The target was a DUF296 domain-containing protein from Caldisphaera sp., and the sequence used may represent a single domain of it. The binding site centred on a helix bearing both polar and hydrophobic side chains, together with the acidic stretch preceding it and the nearby amino terminus.

Target sequence: MKHRIDKNFIIAKLDKDEDLMFQLENLAVLYNINAGIILTGIGMLKNFEVGYFNGSNYDSININERYELVSMHGSITKNEPRLHIHVGLASPKKELIGGHLIRATVDPLVELTILKIDGSFSRVYNPETNLKEFDPVI

Starting design, a 63-residue minibinder: MKAFKAVLKALEESGLSDIEAYVREVHEEYGVPKKALRRGVRGSSDKLQGIAFVVVRYQRENQ

Co-folded model of the target and the binder:
């Protein structure tokens, strides 16, 4: 992975066979990101899992083919789950699928930009939704 | 960032014969679990960069 910071923008290029979620965690630690916005991610992914929240857990699919990463957005918080990421992925037939990103492997590359914000974001459990919800205040 | 660059530079300069030698030396030097170091190797294209990330992450989580 190649990366740098310019003002508050972390710009990274991930290489083939890198673990996307693992490298995002590494960037969050390296740049001391306690509040972050994943502004964009483009490239291609393989061996990925995307989910849909059914009210209790994630109904997911696993795809071992290589898809075009056409959108990637999310937030980075101080506490777990540190990453919350949604993706849009295009098949070889150009059919778009997407959802809550659980895991992915980079192939051949991903270009991404993260905005580092001062202070912290949190995840706070809400029993009404059964989710650890984004909180930009605490 | 200083800690990461320092660790990565030290790994690059040590000239060990294979990645498992790096895993062993880093485990002995920094106390990082070998399982965590091997995950860094597996998740990174640059194996020494992957190890350096795991070292920095471990130091922050244990301070």
């Amino acid at each position: 992975m190649k990366h740098r910071i310019d003002k508050n923008f972390i710009i990274a290029k991930l290489d083939k066979d890198e673990d996307l979620m693992f490298q995002l965690e590494n960037l969050a630690v390296l740049y001391n990101i306690n509040a972050g916005i994943i502004l964009t991610g483009i490239g291609m992914l393989k061996n990925f899992e995307v989910g849909y929240f059914n009210g209790s857990n994630y109904d997911s699919i696993n795809i071992n083919e290589r898809y075009e990463l056409v959108s990637m957005h999310g937030s980075i918080t101080k506490n777990e789950p540190r990453l919350h990421i949604h993706v849009g992925l295009a098949s070889p037939k150009k059919e778009l699928i997407g959802g809550h990103l659980i895991r992915a492997t980079v192939d051949p590359l991903v270009e991404l930009t993260i905005l580092k914000i001062d202070g912290s974001f949190s995840r706070v459990y809400n029993p009404e939704t059964n989710l650890k919800e984004f909180d930009p205040v605490i | 960032m200083k800690a990461f660059k320092a660790v990565l530079k030290a790994l690059e300069e040590s000239g060990l014969s294979d990645i498992e030698a790096y895993v062993r030396e880093v485990h002995e030097e920094y106390g990082v679990p070998k399982k965590a170091l091997r995950r860094g190797v597996r998740g990174s294209s640059d194996k020494l960069q992957g190890i350096a990330f795991v070292v920095v992450r471990y130091q922050r989580e244990n301070q």

All structures and outcomes described here were predicted by a model, and none was measured experimentally.

In the starting design, binder Met1, Phe4 and Phe53 gathered around target Leu30, while binder Arg57 and Arg60 lay against target Val29. Binder residues 43 to 45 formed hydrogen bonds with the acidic stretch and with target Gln23. Each mutant of the binder was made from, and compared with, the best design so far, termed the reference.

## Mutant 1: position 60

Methionine in place of Arg60, in the binder's fourth helix, left predicted binding essentially unchanged. Arginine had rested on target Val29 and hydrogen-bonded to its backbone. Methionine kept only the nonpolar contact, which suggested that the hydrogen bond contributed little. The starting design remained the reference.

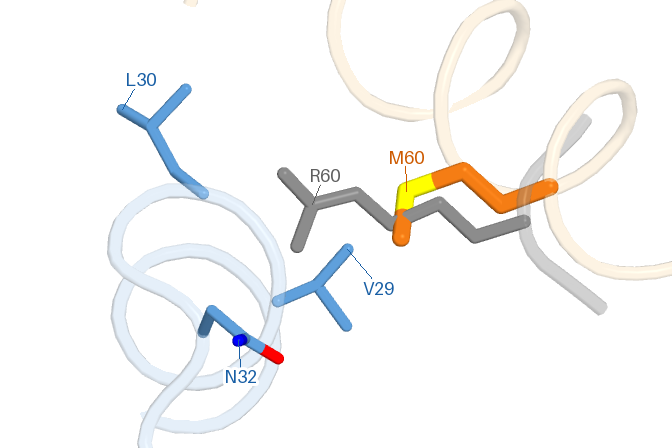
Methionine (orange) in place of Arg60 (gray), with target Val29, Leu30 and Asn32 in blue. These views use one predicted model apiece and draw its polar contacts as dashes; the description keeps to bonds found in a majority of the models.

## Mutant 2: position 53

With lysine in place of Phe53, also in the fourth helix, predicted binding was much weaker. The ring had lain against target Met1, Asn26 and Leu30, whereas the mutant could not be placed reliably on the target. A flexible, charged side chain was probably a poor substitute on this largely nonpolar patch, and Phe53 was retained.

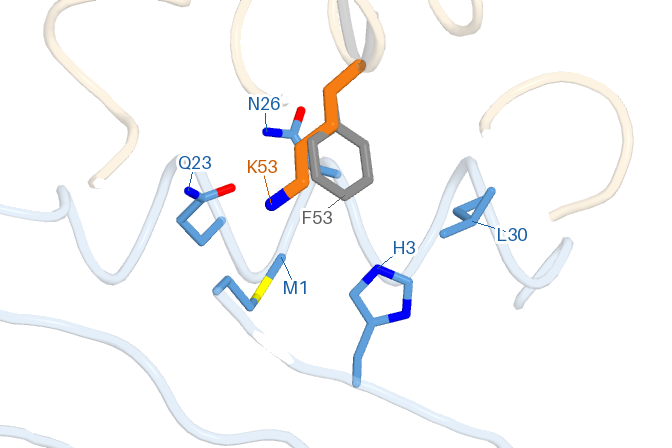
Lysine in place of Phe53, overlaid on the reference pose, with target Met1, His3, Gln23, Asn26 and Leu30.

## Mutant 3: position 39

Leucine in place of Arg39, in the third helix, made no appreciable difference to predicted binding. Arginine had only grazed target Phe22, and leucine made no consistent contact with the target. In this design the position apparently had little to lose, and the replacement was not adopted.

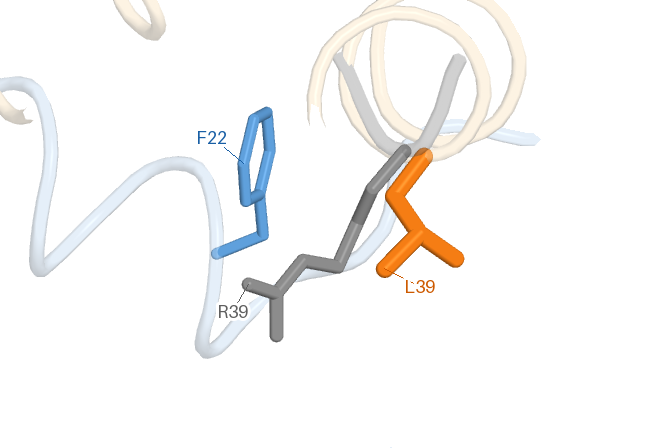
Leucine in place of Arg39, with target Phe22.

## Mutant 4: position 43

Alanine in place of Gly43, at the end of the third helix, made predicted binding much stronger. The main-chain hydrogen bond with target Asp19 persisted, and alanine now packed against target Phe22, although the hydrogen bonds from binder residues 43 and 44 to target Gln23 were lost. The added methyl group probably helped by covering part of the aromatic ring, and alanine may also have steadied the helix. This mutant became the reference.

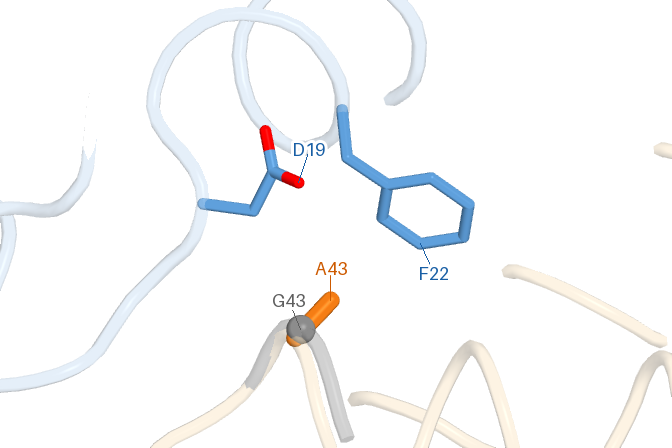
Alanine in place of Gly43, with target Asp19 and Phe22.

## Mutant 5: position 44

Arginine in place of Ser44, in the loop after the third helix, weakened predicted binding sharply and was discarded. Serine had made only glancing contact with target Glu18 and Gln23. The mutant yielded no dependable model of the complex, so the cause remained uncertain, but the loop may have had little room for a larger residue.

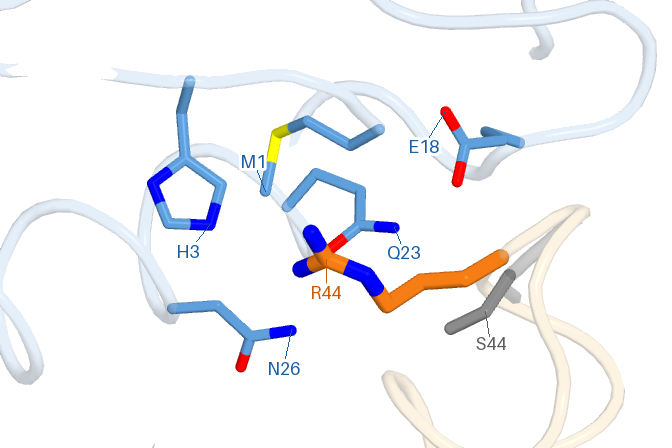
Arginine in place of Ser44, overlaid on the reference pose, with target Met1, His3, Glu18, Gln23 and Asn26.

## Mutant 6: positions 49 and 60

This mutant combined phenylalanine in place of Gln49 with serine in place of Arg60, and its predicted binding was far weaker. In the reference, these fourth-helix residues hydrogen-bonded to the backbone of target Met1 and Val29, respectively. Phenylalanine cannot form such a bond and serine has a much shorter reach, but the mutant's placement was too uncertain to reveal new contacts. The two effects could not be separated, and neither replacement was kept.

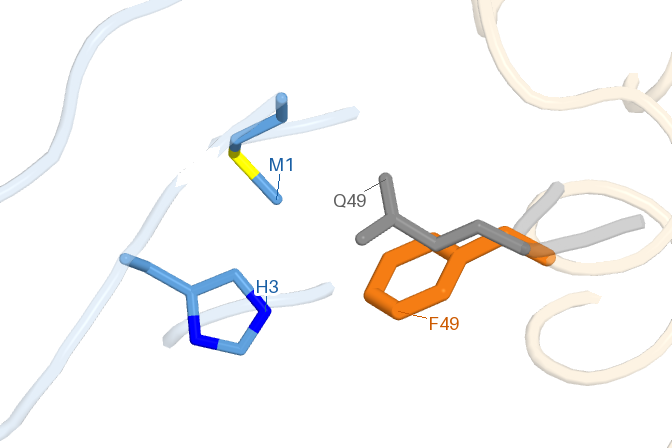
Phenylalanine in place of Gln49, with target Met1 and His3.

## Mutant 7: positions 44 and 60

Threonine in place of Ser44, together with methionine in place of Arg60, gave much weaker predicted binding, and the reference stood. Threonine brushed target Glu18, Phe22 and Gln23, methionine lay on target Val29 without a hydrogen bond, and binder Gln49 lost its bond to the backbone of target Met1. Because Met60 had been tolerated in the starting design, the branched threonine was the likelier cause, though it was not tested alone.

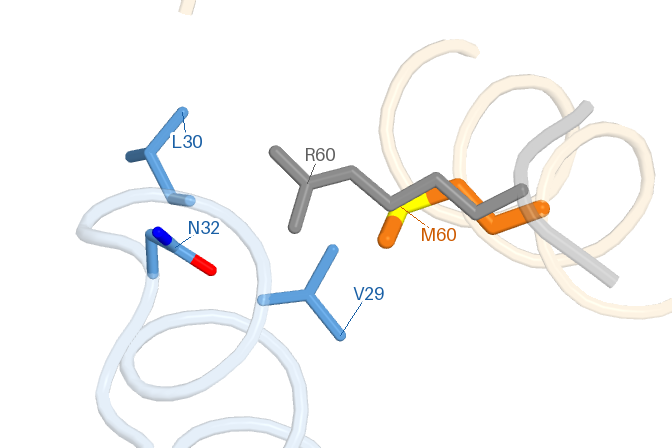
Methionine in place of Arg60, with target Val29, Leu30 and Asn32.

## Mutant 8: positions 4 and 54

With tyrosine in place of Phe4 in the first helix and glutamine in place of Val54 in the fourth, predicted binding was much stronger. Tyrosine preserved the contact with target Leu30 and added packing and a hydrogen bond with target His3. Valine had scarcely reached target Phe22, whereas the longer glutamine lay against it and hydrogen-bonded to target Asn26.

Elsewhere, binder Arg39 gained a salt bridge with target Asp19, binder Ser44 recovered its bond to target Gln23, and binder Gln49 settled against target Met1. This comparison alone could not apportion the gain between the replacements. Both were carried forward in the new reference.

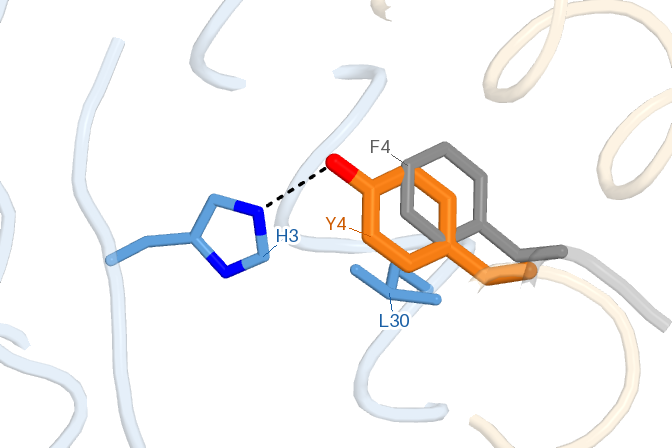
Tyrosine in place of Phe4, with target His3 and Leu30.

## Mutant 9: positions 4 and 49

Leucine in place of both Tyr4 and Gln49 weakened predicted binding greatly. Binder Leu4 still met target Leu30 but no longer His3, and binder Leu49 only skimmed target Met1, with no bond to its backbone. The salt bridge from binder Arg39 also disappeared, while binder Phe53 gained contact with target His3. Loss of the ring, the amide or both could have been responsible, and the pair was rejected.

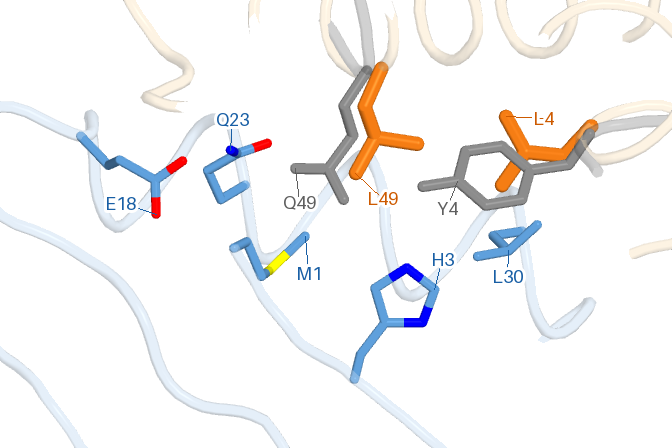
Leucine in place of Tyr4 and of Gln49, with target Met1, His3, Glu18, Gln23 and Leu30.

## Mutant 10: positions 54 and 57

Methionine in place of Gln54 and glutamine in place of Arg57 together produced far weaker predicted binding. Methionine stayed on target Phe22 but lacked the bond to Asn26. Binder Gln57 held no stable contact, giving up the salt bridge with target Glu25 and the packing against Val29. Binder Phe53 touched more of the target helix, but binder Tyr4 left target His3 and binder Arg39 lost its salt bridge. Added packing apparently could not make up for the lost polar pairings, and neither replacement was retained.

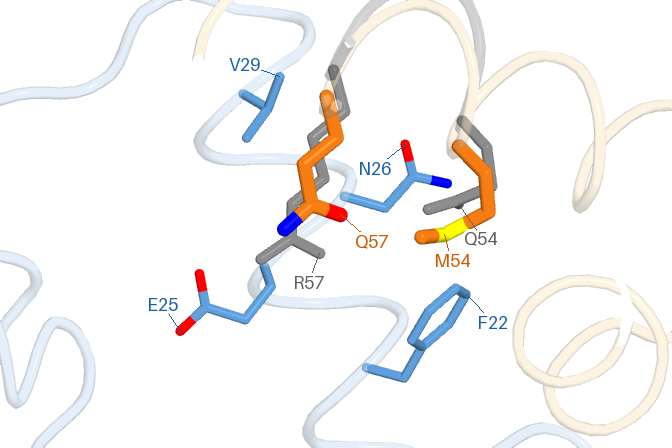
Methionine in place of Gln54 and glutamine in place of Arg57, with target Phe22, Glu25, Asn26 and Val29.

## Mutant 11: position 4

When tryptophan stood in place of Tyr4, predicted binding was much weaker. The larger ring still touched target His3 and Leu30 but made no hydrogen bond to the histidine. Binder Met1 lost contact with target Leu30 as binder Val56 gained it, and binder Gln49 no longer packed against target Met1. These changes suggested that the bulky indole disturbed its neighbours, and tyrosine was kept.

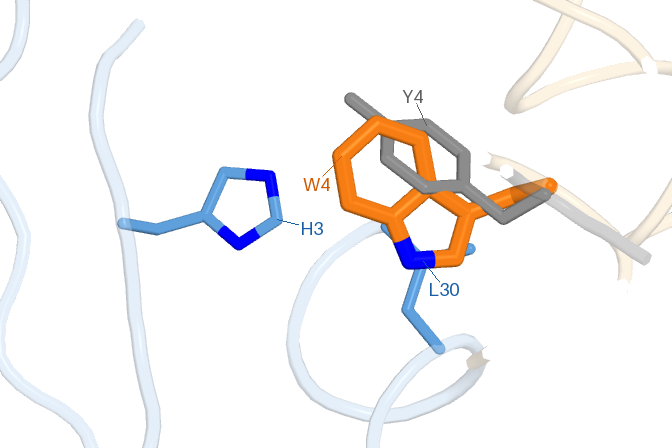
Tryptophan in place of Tyr4, with target His3 and Leu30.

## Mutant 12: position 53

Glutamine in place of Phe53 led to far weaker predicted binding and was set aside. It maintained none of the ring's contacts with target Met1, Asn26 and Leu30. The binder shifted on the target, parting its Tyr4 from target His3 and its Arg39 from target Asp19. Taken with the lysine mutant, this implied that a large hydrophobic group here anchored the interface.

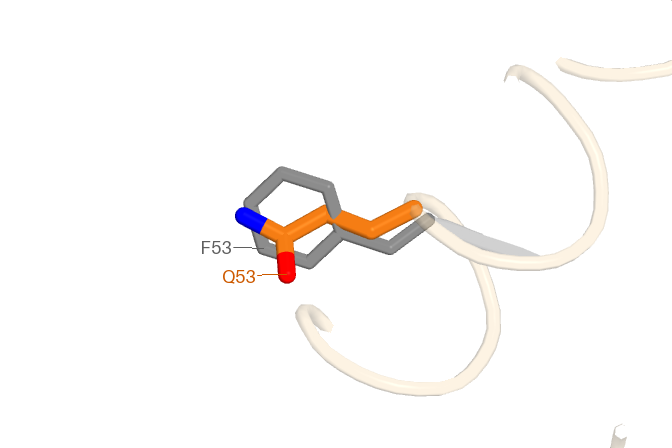
Glutamine in place of Phe53, with the reference binder overlaid on the new pose and no target residue near enough to be drawn.

## Mutant 13: positions 4 and 57

For serine in place of both Tyr4 and Arg57, binding was predicted to be much weaker, and the reference was unchanged. No trustworthy arrangement of the complex emerged. Serine was presumably too short either to span target His3 and Leu30, as tyrosine had, or to reach target Glu25 and Val29, as arginine had. The share due to each replacement was unresolved.

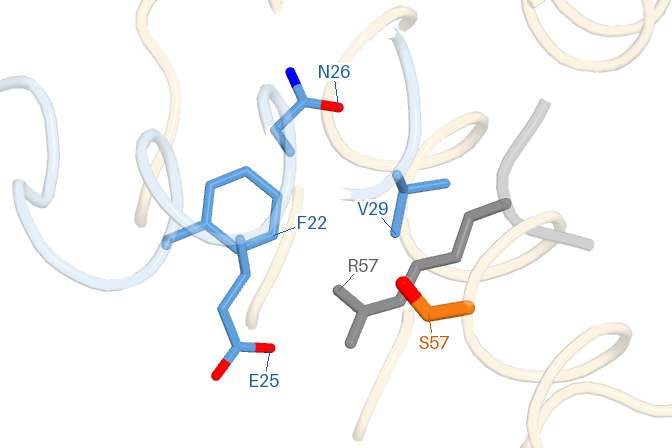
Serine in place of Arg57, with target Phe22, Glu25, Asn26 and Val29.

## Mutant 14: position 4

Phenylalanine in place of Tyr4, a return to the starting residue, left predicted binding about level with the reference. The ring kept its contact with target Leu30 but lost those with target His3, which binder Phe53 now touched. The tyrosine hydroxyl therefore seemed dispensable. Since this mutant differed from mutant 4 only by Gln54, it also pointed to that glutamine as the main source of the gain in mutant 8. The reference kept Tyr4.

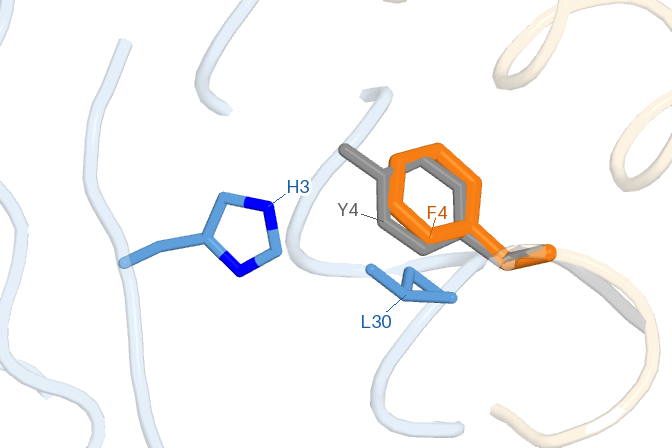
Phenylalanine in place of Tyr4, with target His3 and Leu30.

## Mutant 15: position 4

Leucine in place of Tyr4, this time alone, made predicted binding weaker and was not adopted. Like phenylalanine, it touched target Leu30 but not His3, and in addition binder Ser44 lost its bond to target Gln23. A flat six-membered ring probably fitted here better than a branched aliphatic chain. The decline was smaller than in mutant 9, suggesting that replacing Gln49 had carried a cost of its own.

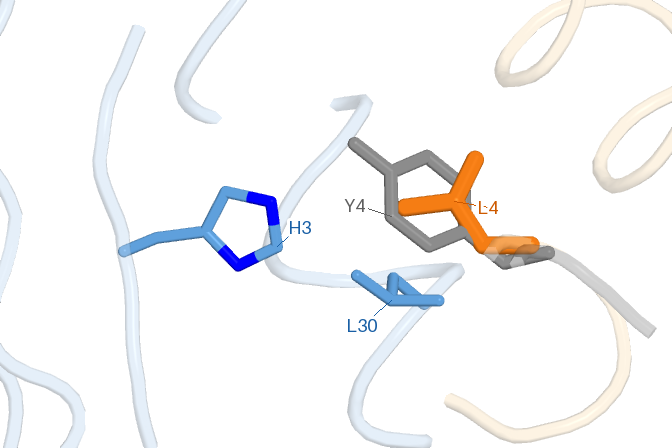
Leucine in place of Tyr4, with target His3 and Leu30.

## Mutant 16: position 39

Phenylalanine in place of Arg39 resulted in much weaker predicted binding, so arginine stayed. Contact with target Phe22 survived, but the salt bridge with target Asp19 did not. Binder Tyr4 and Gln49 also lost their hydrogen bonds, and binder Arg60 came near the like charge of target Arg82. Leucine had been tolerated here before the salt bridge appeared, so the charge may have become important only in the later design, although the bulk of the ring could also have been at fault.

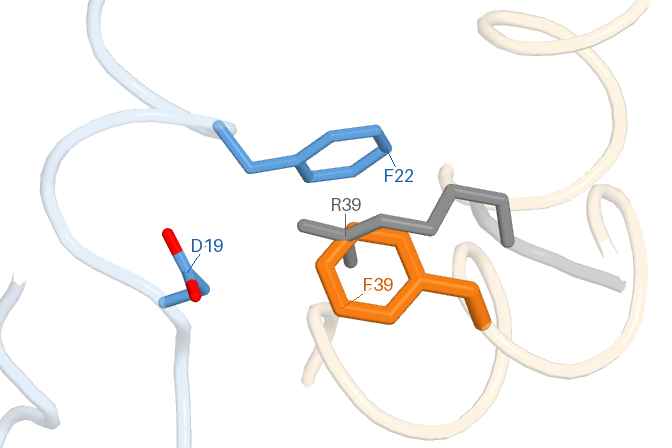
Phenylalanine in place of Arg39, with target Asp19 and Phe22.

## Mutant 17: position 45

With tyrosine in place of Ser45, in the loop before the fourth helix, predicted binding became far weaker. Serine had hydrogen-bonded to target Asp15 and lain against target Glu18, to which its backbone also bonded. The mutant could not be positioned with confidence, plausibly because a large ring prevented this close approach to the acidic stretch. Ser45 was retained.

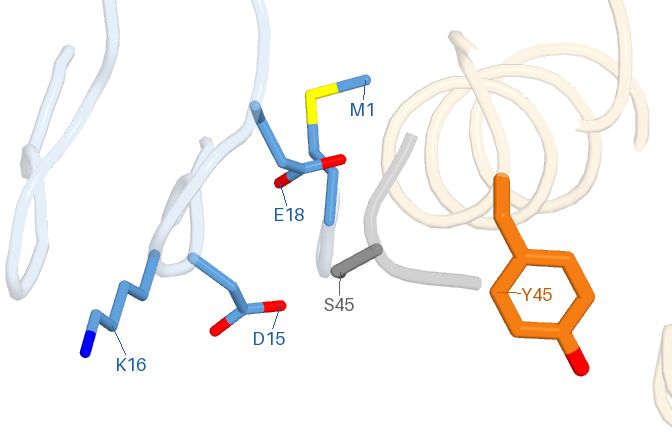
Tyrosine in place of Ser45, overlaid on the reference pose, with target Met1, Asp15, Lys16 and Glu18.

## Mutant 18: position 57

Methionine in place of Arg57 greatly weakened predicted binding and was rejected. It preserved the contact with target Val29 but could not pair with target Glu25, and the salt bridge between binder Arg39 and target Asp19 was lost as well. Because the local packing survived, the positive charge appeared to be what mattered at this position.

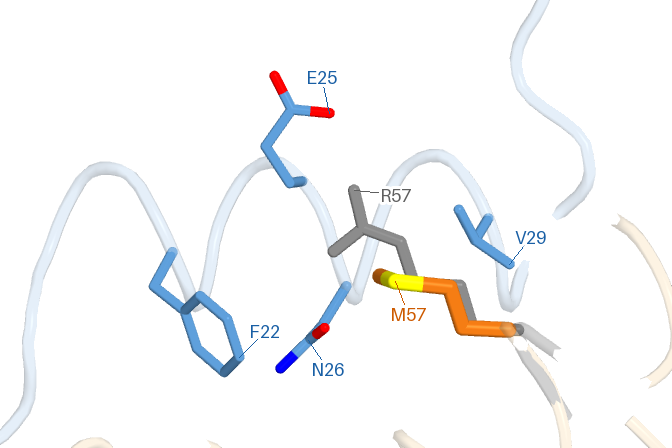
Methionine in place of Arg57, with target Phe22, Glu25, Asn26 and Val29.

## Mutant 19: position 60

Valine in place of Arg60 had no clear effect on predicted binding. Arginine's hydrogen bonds to the backbone of target Val29 and Leu30 were lost, while valine still rested on target Val29. As with methionine in mutant 1, nonpolar contact seemed sufficient here. The reference was left as it was.

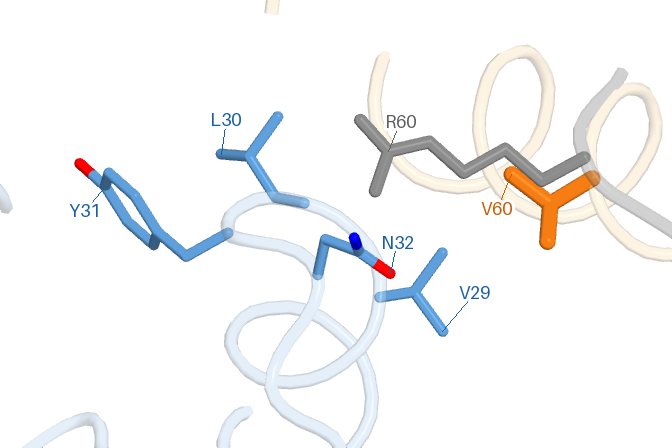
Valine in place of Arg60, with target Val29, Leu30, Tyr31 and Asn32.

## The final design and the target's preferences

The best design overall was mutant 8, which carried tyrosine in place of Phe4, alanine in place of Gly43 and glutamine in place of Val54. Its predicted binding was much stronger than that of the starting design, and its interface was modelled with confidence.

Final sequence: MKAYKAVLKALEESGLSDIEAYVREVHEEYGVPKKALRRGVRASSDKLQGIAFQVVRYQRENQ

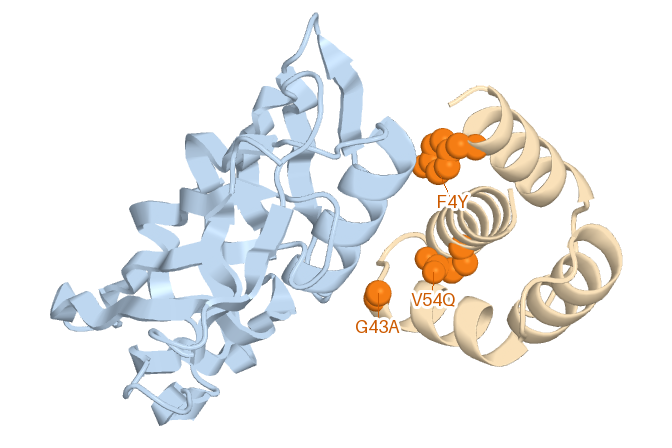
The whole final complex, with the target in pale blue, the binder in pale orange and the side chains that differ from the start as orange spheres.

The predictions favored aromatic packing around target Leu30, supplied by phenylalanine at binder position 53 and by either tyrosine or phenylalanine at position 4. Both gains accompanied new packing against target Phe22, from binder Ala43 and from binder Gln54, whose amide also reached target Asn26.

Around this core, the predictions favored arginine at binder position 57, opposite target Glu25, and in the final interface at position 39, opposite target Asp19. They also favored small serines at binder positions 44 and 45 and, on less direct evidence, glutamine at position 49 to bond with the backbone of target Met1. Binder position 60 was permissive, accepting methionine or valine.

On these predictions, the binder changes to avoid were polar or charged residues at position 53, tryptophan or leucine at position 4, bulky residues at positions 44 and 45, and removal of the positive charges that paired with the target's acidic side chains.